# Fitting a nanobody to the sheet of an HPr protein

A β-sheet poses a mixed chemical problem: its edge offers backbone hydrogen bonds, while its face sets greasy side chains among charged ones. Here the sheet belongs to a phosphotransferase system HPr family protein from Gracilibacillus, and the binder is a nanobody. The structures and binding effects below are plausible, but all are computed and none is measured.

Target: MKEFKSKTITLNKKLSINEVLSIHLYEKIYSGNIYLLHNHELINTKHLPDLVTFSLLVEEETEIKCVVEGPNPEEALEEVASRMQTTVLDQAL

Starting nanobody: QVQLVESGGGLVQAGGSLKVSCAASGRTSGIEATAWFRQAPGKEREFVSGILSFGFTFYADSVKGRFTISRDNTKNTVSLQMDSLKPEDTAVYYCAAVESDDFTAGRESEYDYWGQGTQVTVSS

Co-folded model of the target and the binder:
């Protein structure tokens, strides 16, 4: 049985192309669906052009909703959230 | 500070249809999801369907294709249209709501507010 998890995330920074690609690559190995929602626009992260468009429209400190449908949805959501928030990487740069 | 009141339950023959409604009152602006659960005699309460504040809907596999959840924001009402009813759909149907912006939809422990329930009986 698939589970559904929903969580609101506040972006610390505007999503970079590296973060977009990281999220997309994770979704390709995840056996379920991961959606992002902002301003009534829901996109599936499996569709890279939609994810890129989403990243261009969403700025830092914007609230977005992440909805996960599939196995272990809490773990999947945590993984996606970590790829959006690259605090350790920012410090290294 | 949210009150939920179910209505629309009743007796219906197998194959028939019934609509149950959940009216929300109080501080409803913080509700992130509203869901229907049901409990048949001698069984555990189970998830039926849910709707997120932005309109995304979820269904248990056992009702998918037969039940439709909807929301009327002008009336603060969430409804469940139940078609092609079977005797095994007989249960008390409960409306529940969650305010957390971090929840898993199928888990009854995640829900903050509950209604009193409305009886749905499907006869053969």
């Amino acid at each position: 049985m698939k589970e559904f998890k929903s969580k609101t995330i506040t972006l610390n920074k505007k999503l970079s192309i590296n973060e977009v690609l990281s999220i997309h690559l994770y979704e390709k190995i995840y056996s379920g669906n991961i959606y992002l929602l902002h301003n009534h626009e829901l996109i599936n992260t499996k569709h890279l052009p939609d994810l890129v468009t989403f990243s261009l429209l969403v700025e830092e400190e914007t609230e977005i909703k992440c909805v996960v449908e599939g196995p272990n949805p809490e773990e999947a959501l945590e993984e996606v959230a970590s790829r959006m928030q690259t605090t350790v990487l920012d410090q290294a740069l | 500070q949210v009150q939920l009141v179910e209505s629309g339950g009743g007796l219906v023959q197998a194959g028939g249809s019934l609509k149950v409604s959940c009216a929300a009152s109080g501080r409803t602006s913080g509700i992130e999801a509203t869901a229907w659960f049901r409990q048949a005699p001698g069984k555990e309460r189970e998830f039926v369907s849910g709707i997120l504040s932005f309109g995304f809907t979820f269904y248990a596999d056992s009702v998918k294709g037969r039940f439709t959840i909807s929301r009327d924001n002008t009336k603060n009402t969430v409804s469940l249209q139940m078609d092609s009813l079977k005797p095994e759909d007989t249960a008390v149907y409960y409306c529940a709501a969650v305010e957390s912006d971090d929840f898993t939809a199928g888990r009854e422990s995640e829900y903050d507010y509950w209604g009193q329930g409305t009886q749905v009986t499907v006869s053969s």

Numbering runs sequentially along each chain, without an antibody scheme. Each candidate makes substitutions in the template, the best nanobody so far, and is compared with it.

## 1. Positions 102 and 104

Is there any binding benefit from glutamate in place of Asp102 and aspartate in place of Thr104?

None: they are a large predicted liability. In the template's CDR3, Asp102 forms salt bridges with target Lys5 and Lys7, while Thr104 grazes target Glu3, Phe4 and Lys5. The candidate has no reliable pose, so repulsion between Asp104 and that glutamate is only a guess.

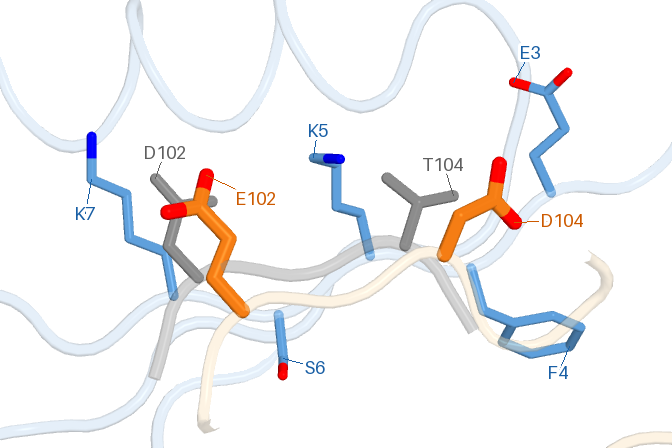
Glu102 and Asp104 near target Glu3, Lys5 and Lys7, with old side chains gray, new ones orange and target residues blue. The close-ups each come from a single predicted structure, whose polar contacts are dashed; the text goes by what most predictions agree on, which may be fewer bonds.

## 2. Positions 56 and 102

Before ordering glutamine in place of Phe56 and tyrosine in place of Asp102, should we expect binding to suffer?

Yes, predicted binding suffers. Phe56, in CDR2, rests against target Tyr35 and Val67. Losing either this ring or the acid at 102 could matter, but the pose is too uncertain to tell.

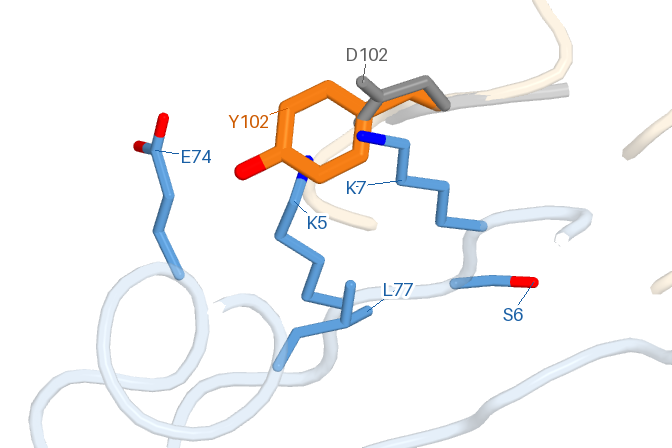
Tyr102, laid onto the template's pose, near target Lys5, Ser6 and Lys7.

## 3. Positions 103 and 105

With tryptophan in place of Phe103 and methionine in place of Ala105, does the binder become less sticky?

Yes, far less sticky in the prediction. The original CDR3 residues hydrogen-bond backbone to backbone with target Ser6 and Phe4, respectively. Bulkier side chains might disturb this strand-like pairing, though no dependable pose shows it.

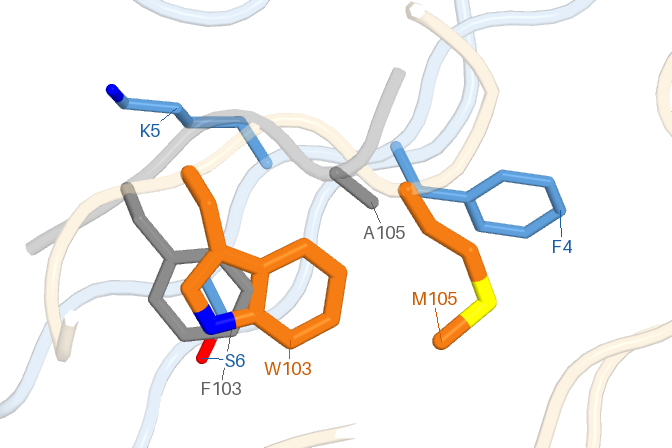
Trp103 and Met105 near target Phe4, Lys5 and Ser6.

## 4. Positions 101 and 103

How do asparagine in place of Asp101 and leucine in place of Phe103 change affinity?

They probably lower it, by the calculation. Asp101, also in CDR3, bonds through its backbone to target Thr8 and leans on it, as Phe103 does with target Ser6. The changes look conservative, and without a trustworthy pose the loss goes unexplained.

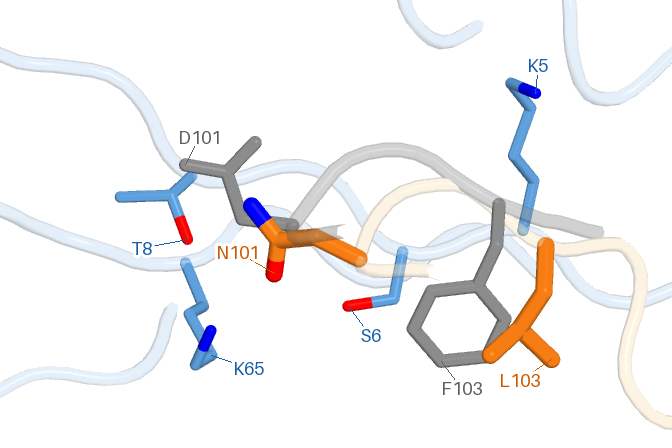
Asn101 and Leu103 near target Ser6, Thr8 and Lys65.

## 5. Positions 103 and 104

Does binding gain anything from threonine in place of Phe103 and glutamine in place of Thr104?

No, a large loss is predicted, with no convincing pose. Threonine offers much less surface than the ring that lies against target Ser6, but Gln104 may share the blame.

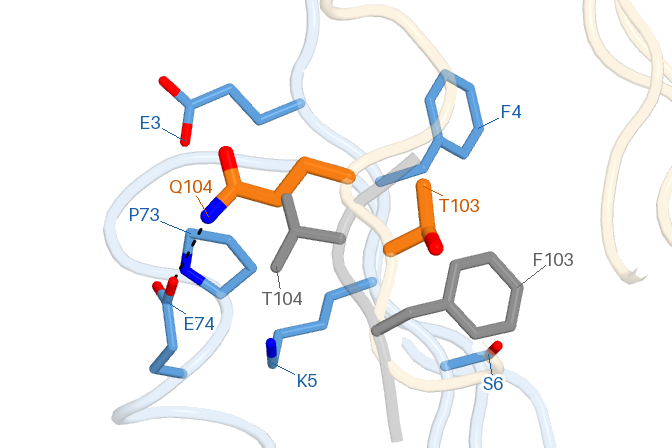
Thr103 and Gln104 near target Glu3, Phe4, Lys5 and Ser6.

## 6. Positions 32 and 58

Would ordering arginine in place of Glu32 and histidine in place of Phe58 hurt binding?

Yes, badly, according to the model. Glu32 in CDR1 pairs with target Lys65, and Phe58 in CDR2 contacts target Phe4. Reversing the charge and making the ring more polar could each cost binding; the pose remains unresolved.

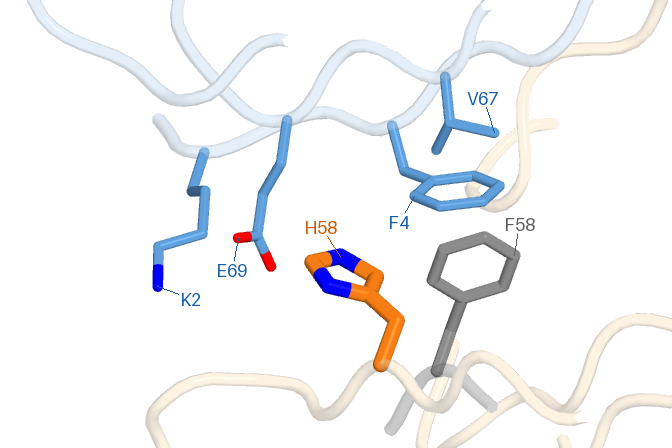
His58 near target Lys2, Phe4, Val67 and Glu69.

## 7. Positions 102 and 107

Do glycine in place of Asp102 and lysine in place of Arg107 make the binder less sticky?

Yes, it is expected to be less sticky. Glycine cannot make the salt bridges of Asp102, whereas lysine keeps the charge that CDR3's Arg107 presents to target Glu3. That casts suspicion on glycine, although no firm pose supports the inference.

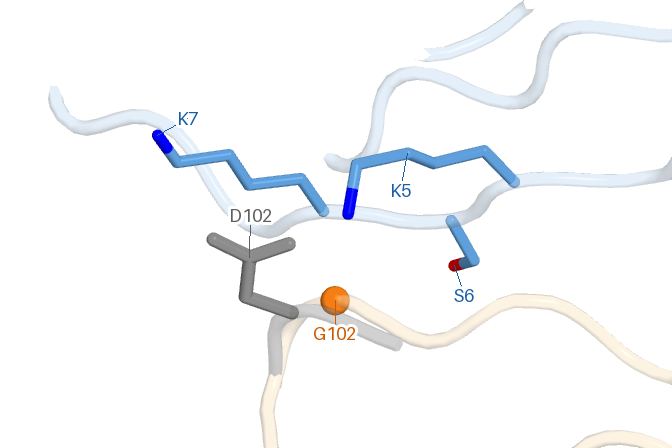
Gly102, laid onto the template's pose, near target Lys5, Ser6 and Lys7.

## 8. Positions 54 and 102

What happens to affinity with glutamate in place of Phe54 and tryptophan in place of Asp102?

Predicted affinity falls. Phe54, in CDR2, covers target Leu37, Lys65 and Val67, a largely greasy patch that may suit an acid poorly. The charge at 102 also disappears, and the uncertain pose cannot separate these effects.

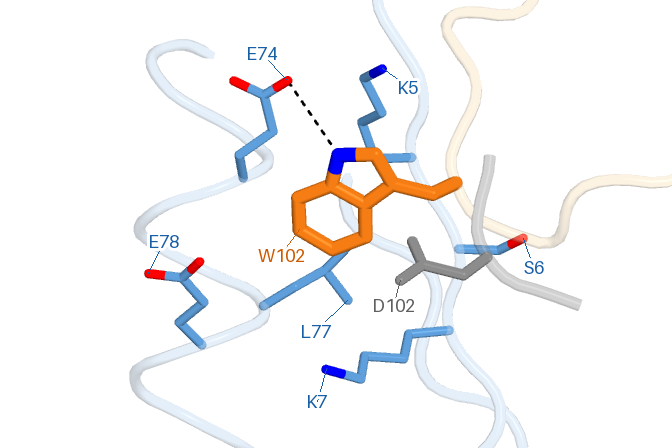
Trp102 near target Lys5, Lys7, Glu74 and Leu77.

## 9. Positions 54 and 104

Is there a benefit from asparagine in place of Phe54 and serine in place of Thr104?

Neither benefit nor harm is predicted. Asn54 only brushes target Leu37, His40 and Lys65, but Ser104 hydrogen-bonds to target Glu74. Binder Phe56 also reaches target Leu37, and binder Asp61 pairs with target Lys2. These gains may offset the missing ring. The starting design remains the template.

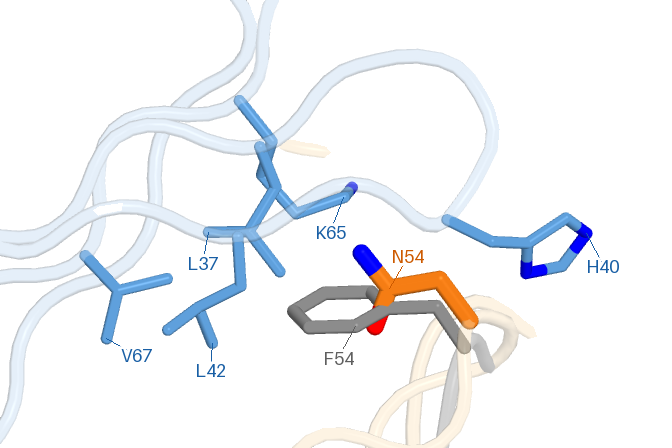
Asn54 near target Leu37, His40, Lys65 and Val67.

## 10. Positions 52 and 99

Before we order phenylalanine in place of Leu52 and alanine in place of Glu99, do they hurt binding?

No, they are predicted to help. In CDR2, Leu52 scarcely reaches target Ser6 and Val67, whereas Phe52 settles against both and target Phe4, although binder Phe56 loses Val67. Better filling of the interface is a plausible reason. Position 99, in CDR3, has no lasting target contact either way, but could act indirectly. Both substitutions enter the template.

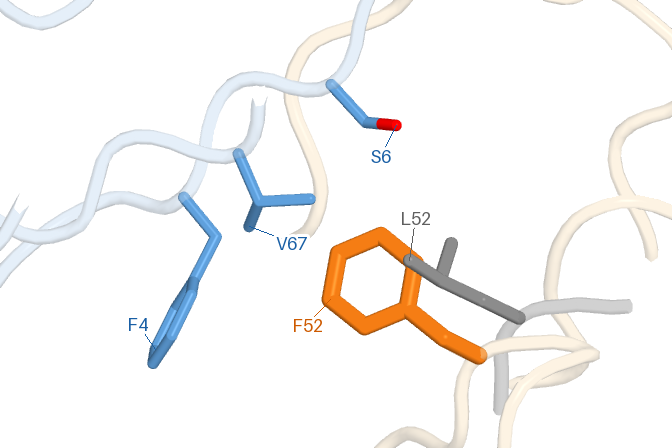
Phe52 near target Phe4, Ser6 and Val67.

## 11. Positions 52 and 102

Is the binder less sticky with tyrosine in place of Phe52 and glutamate in place of Asp102?

Yes, modelled binding weakens, and the pose is doubtful. Tyrosine adds a hydroxyl to the ring beside target Phe4 and Val67. Glutamate keeps the charge but lengthens the side chain; its presence in candidate 1 too hints that reach matters.

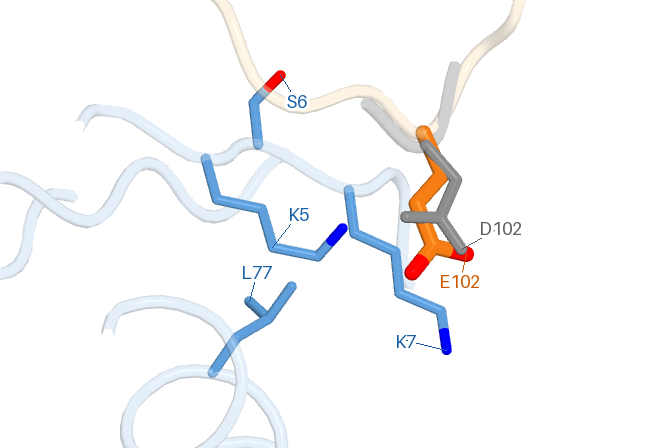
Glu102 near target Lys5, Ser6, Lys7 and Leu77.

## 12. Positions 52 and 105

How does affinity respond to threonine in place of Phe52 and glycine in place of Ala105?

It is predicted to stay about the same. Thr52 keeps target Phe4 but gives up Ser6 and Val67, while Gly105 preserves the backbone bond to Phe4. Perhaps in compensation, binder Phe103 gains contact with target Phe4, and binder Asp61 bonds to the backbone of target Met1. The template is unchanged.

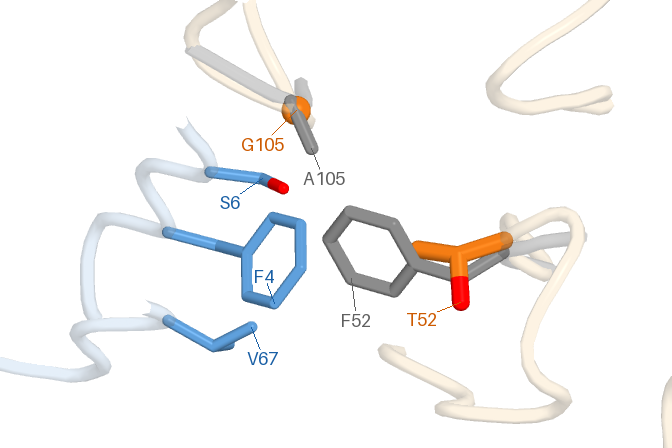
Thr52 and Gly105 near target Phe4, Ser6 and Val67.

## 13. Positions 52 and 101

Is any benefit offered by threonine in place of Phe52 and leucine in place of Asp101?

None: the computed penalty is large, and no credible pose emerges. Thr52 is tolerated alongside Gly105, so the greasy Leu101 beside target Thr8 is the likelier, though unproven, cause.

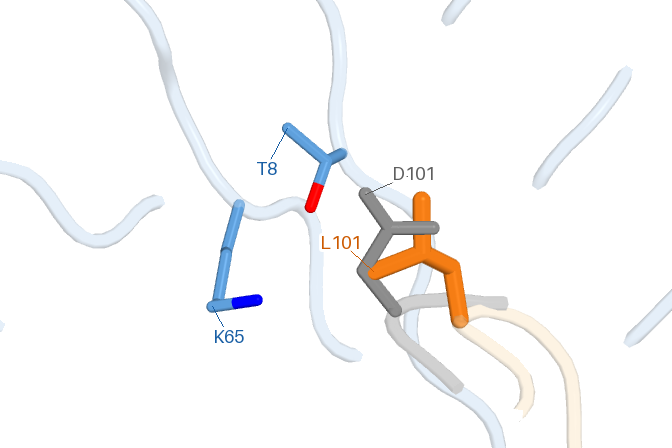
Leu101 near target Thr8 and Lys65.

## 14. Positions 101 and 106

If we order tryptophan in place of Asp101 and proline in place of Gly106, does binding suffer?

Yes, severely, in the prediction. Gly106 makes only glancing contact with target Met1, but proline restricts the CDR3 backbone, and tryptophan adds bulk beside target Thr8. Either might upset the pairing; the pose is too unsure to decide.

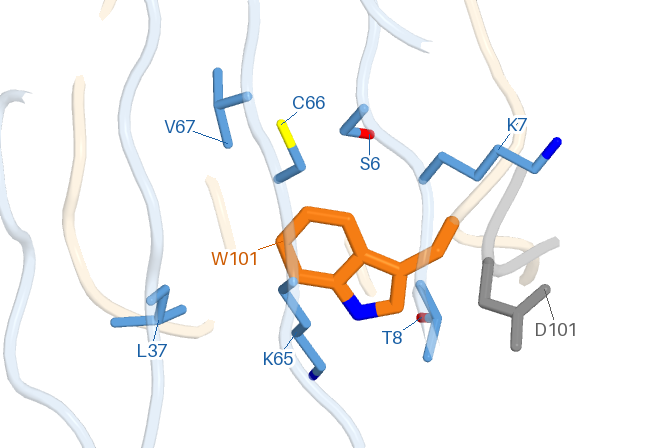
Trp101 near target Ser6, Thr8, Leu37 and Lys65.

## 15. Positions 56 and 106

With tryptophan in place of Phe56 and asparagine in place of Gly106, does the binder lose stickiness?

No, it is predicted to become far stickier. The template's Phe56 touches target Phe4, Tyr35 and Leu42; Trp56 lies against Tyr35, Val67 and Glu69. Asn106 hydrogen-bonds to the backbone of target Lys2 and Phe4 and nestles against Glu3 and Phe4. Binder Ala105 gains packing on target Phe4 as binder Phe52 loses it. The broader ring and added bonds may both contribute, and both substitutions join the template.

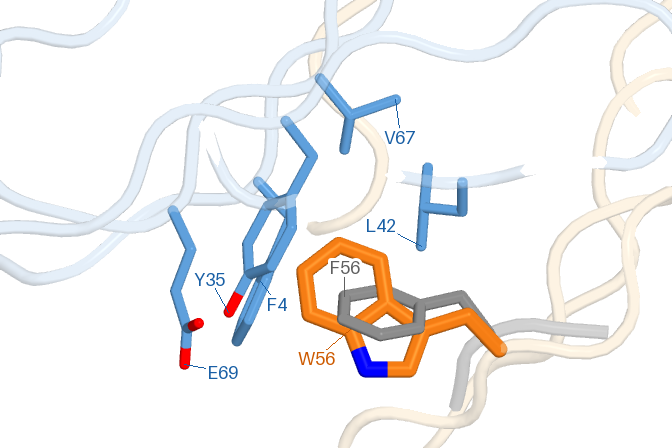
Trp56 near target Tyr35, Val67 and Glu69.

## 16. Positions 54 and 103

How do leucine in place of Phe54 and threonine in place of Phe103 affect affinity?

They probably lower it sharply, the model says. Leu54 retains target Leu37 and Lys65 but loses Val67. Thr103 keeps its backbone bond to target Ser6 without the packing, and binder Ala105 no longer packs against target Phe4. New contacts, binder Phe47 with target Phe4 and binder Asp61 with target Lys2, apparently cannot make up for this.

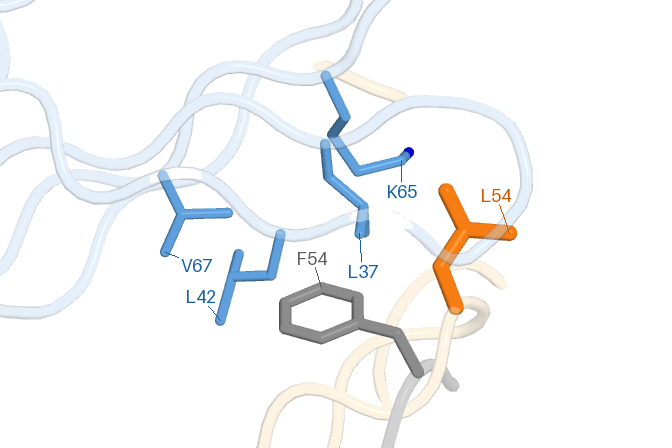
Leu54 near target Leu37, Lys65 and Val67.

## What this target wants

The best design is candidate 15, carrying Phe52, Trp56, Ala99 and Asn106. It is predicted to bind far better than the start, with moderate confidence in its interface.

Final nanobody: QVQLVESGGGLVQAGGSLKVSCAASGRTSGIEATAWFRQAPGKEREFVSGIFSFGWTFYADSVKGRFTISRDNTKNTVSLQMDSLKPEDTAVYYCAAVASDDFTANRESEYDYWGQGTQVTVSS

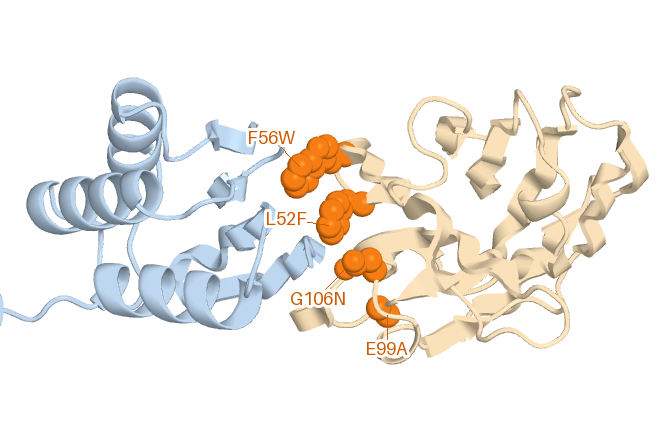
The final complex, with the target pale blue, the binder pale orange and side chains that differ from the start as orange spheres.

The predictions favor a CDR3 that pairs with the target's first strand, with binder positions 101, 103 and 105 bonding to the backbone of target Thr8, Ser6 and Phe4. They prefer aspartate at 101, phenylalanine at 103, a small residue at 105 and asparagine at 106 to extend the bonding.

On the sheet's face, they favor aromatic binder residues at 52, 54, 56 and 58, over target Phe4, Tyr35, Leu37 and Val67. Smaller polar residues can be tolerated at 52 or 54 when other contacts appear.

They also favor matched charges: binder Glu32 with target Lys65, Asp102 with target Lys5 and Lys7, and Arg107 with target Glu3 and Glu74. Binder framework Lys64 still sits near a like charge, target Lys2.

Above all, the predictions advise against replacing binder Asp101, Asp102 or Phe103. Every candidate that does so fares worse, although substitutions always come in pairs, so individual effects remain inferences.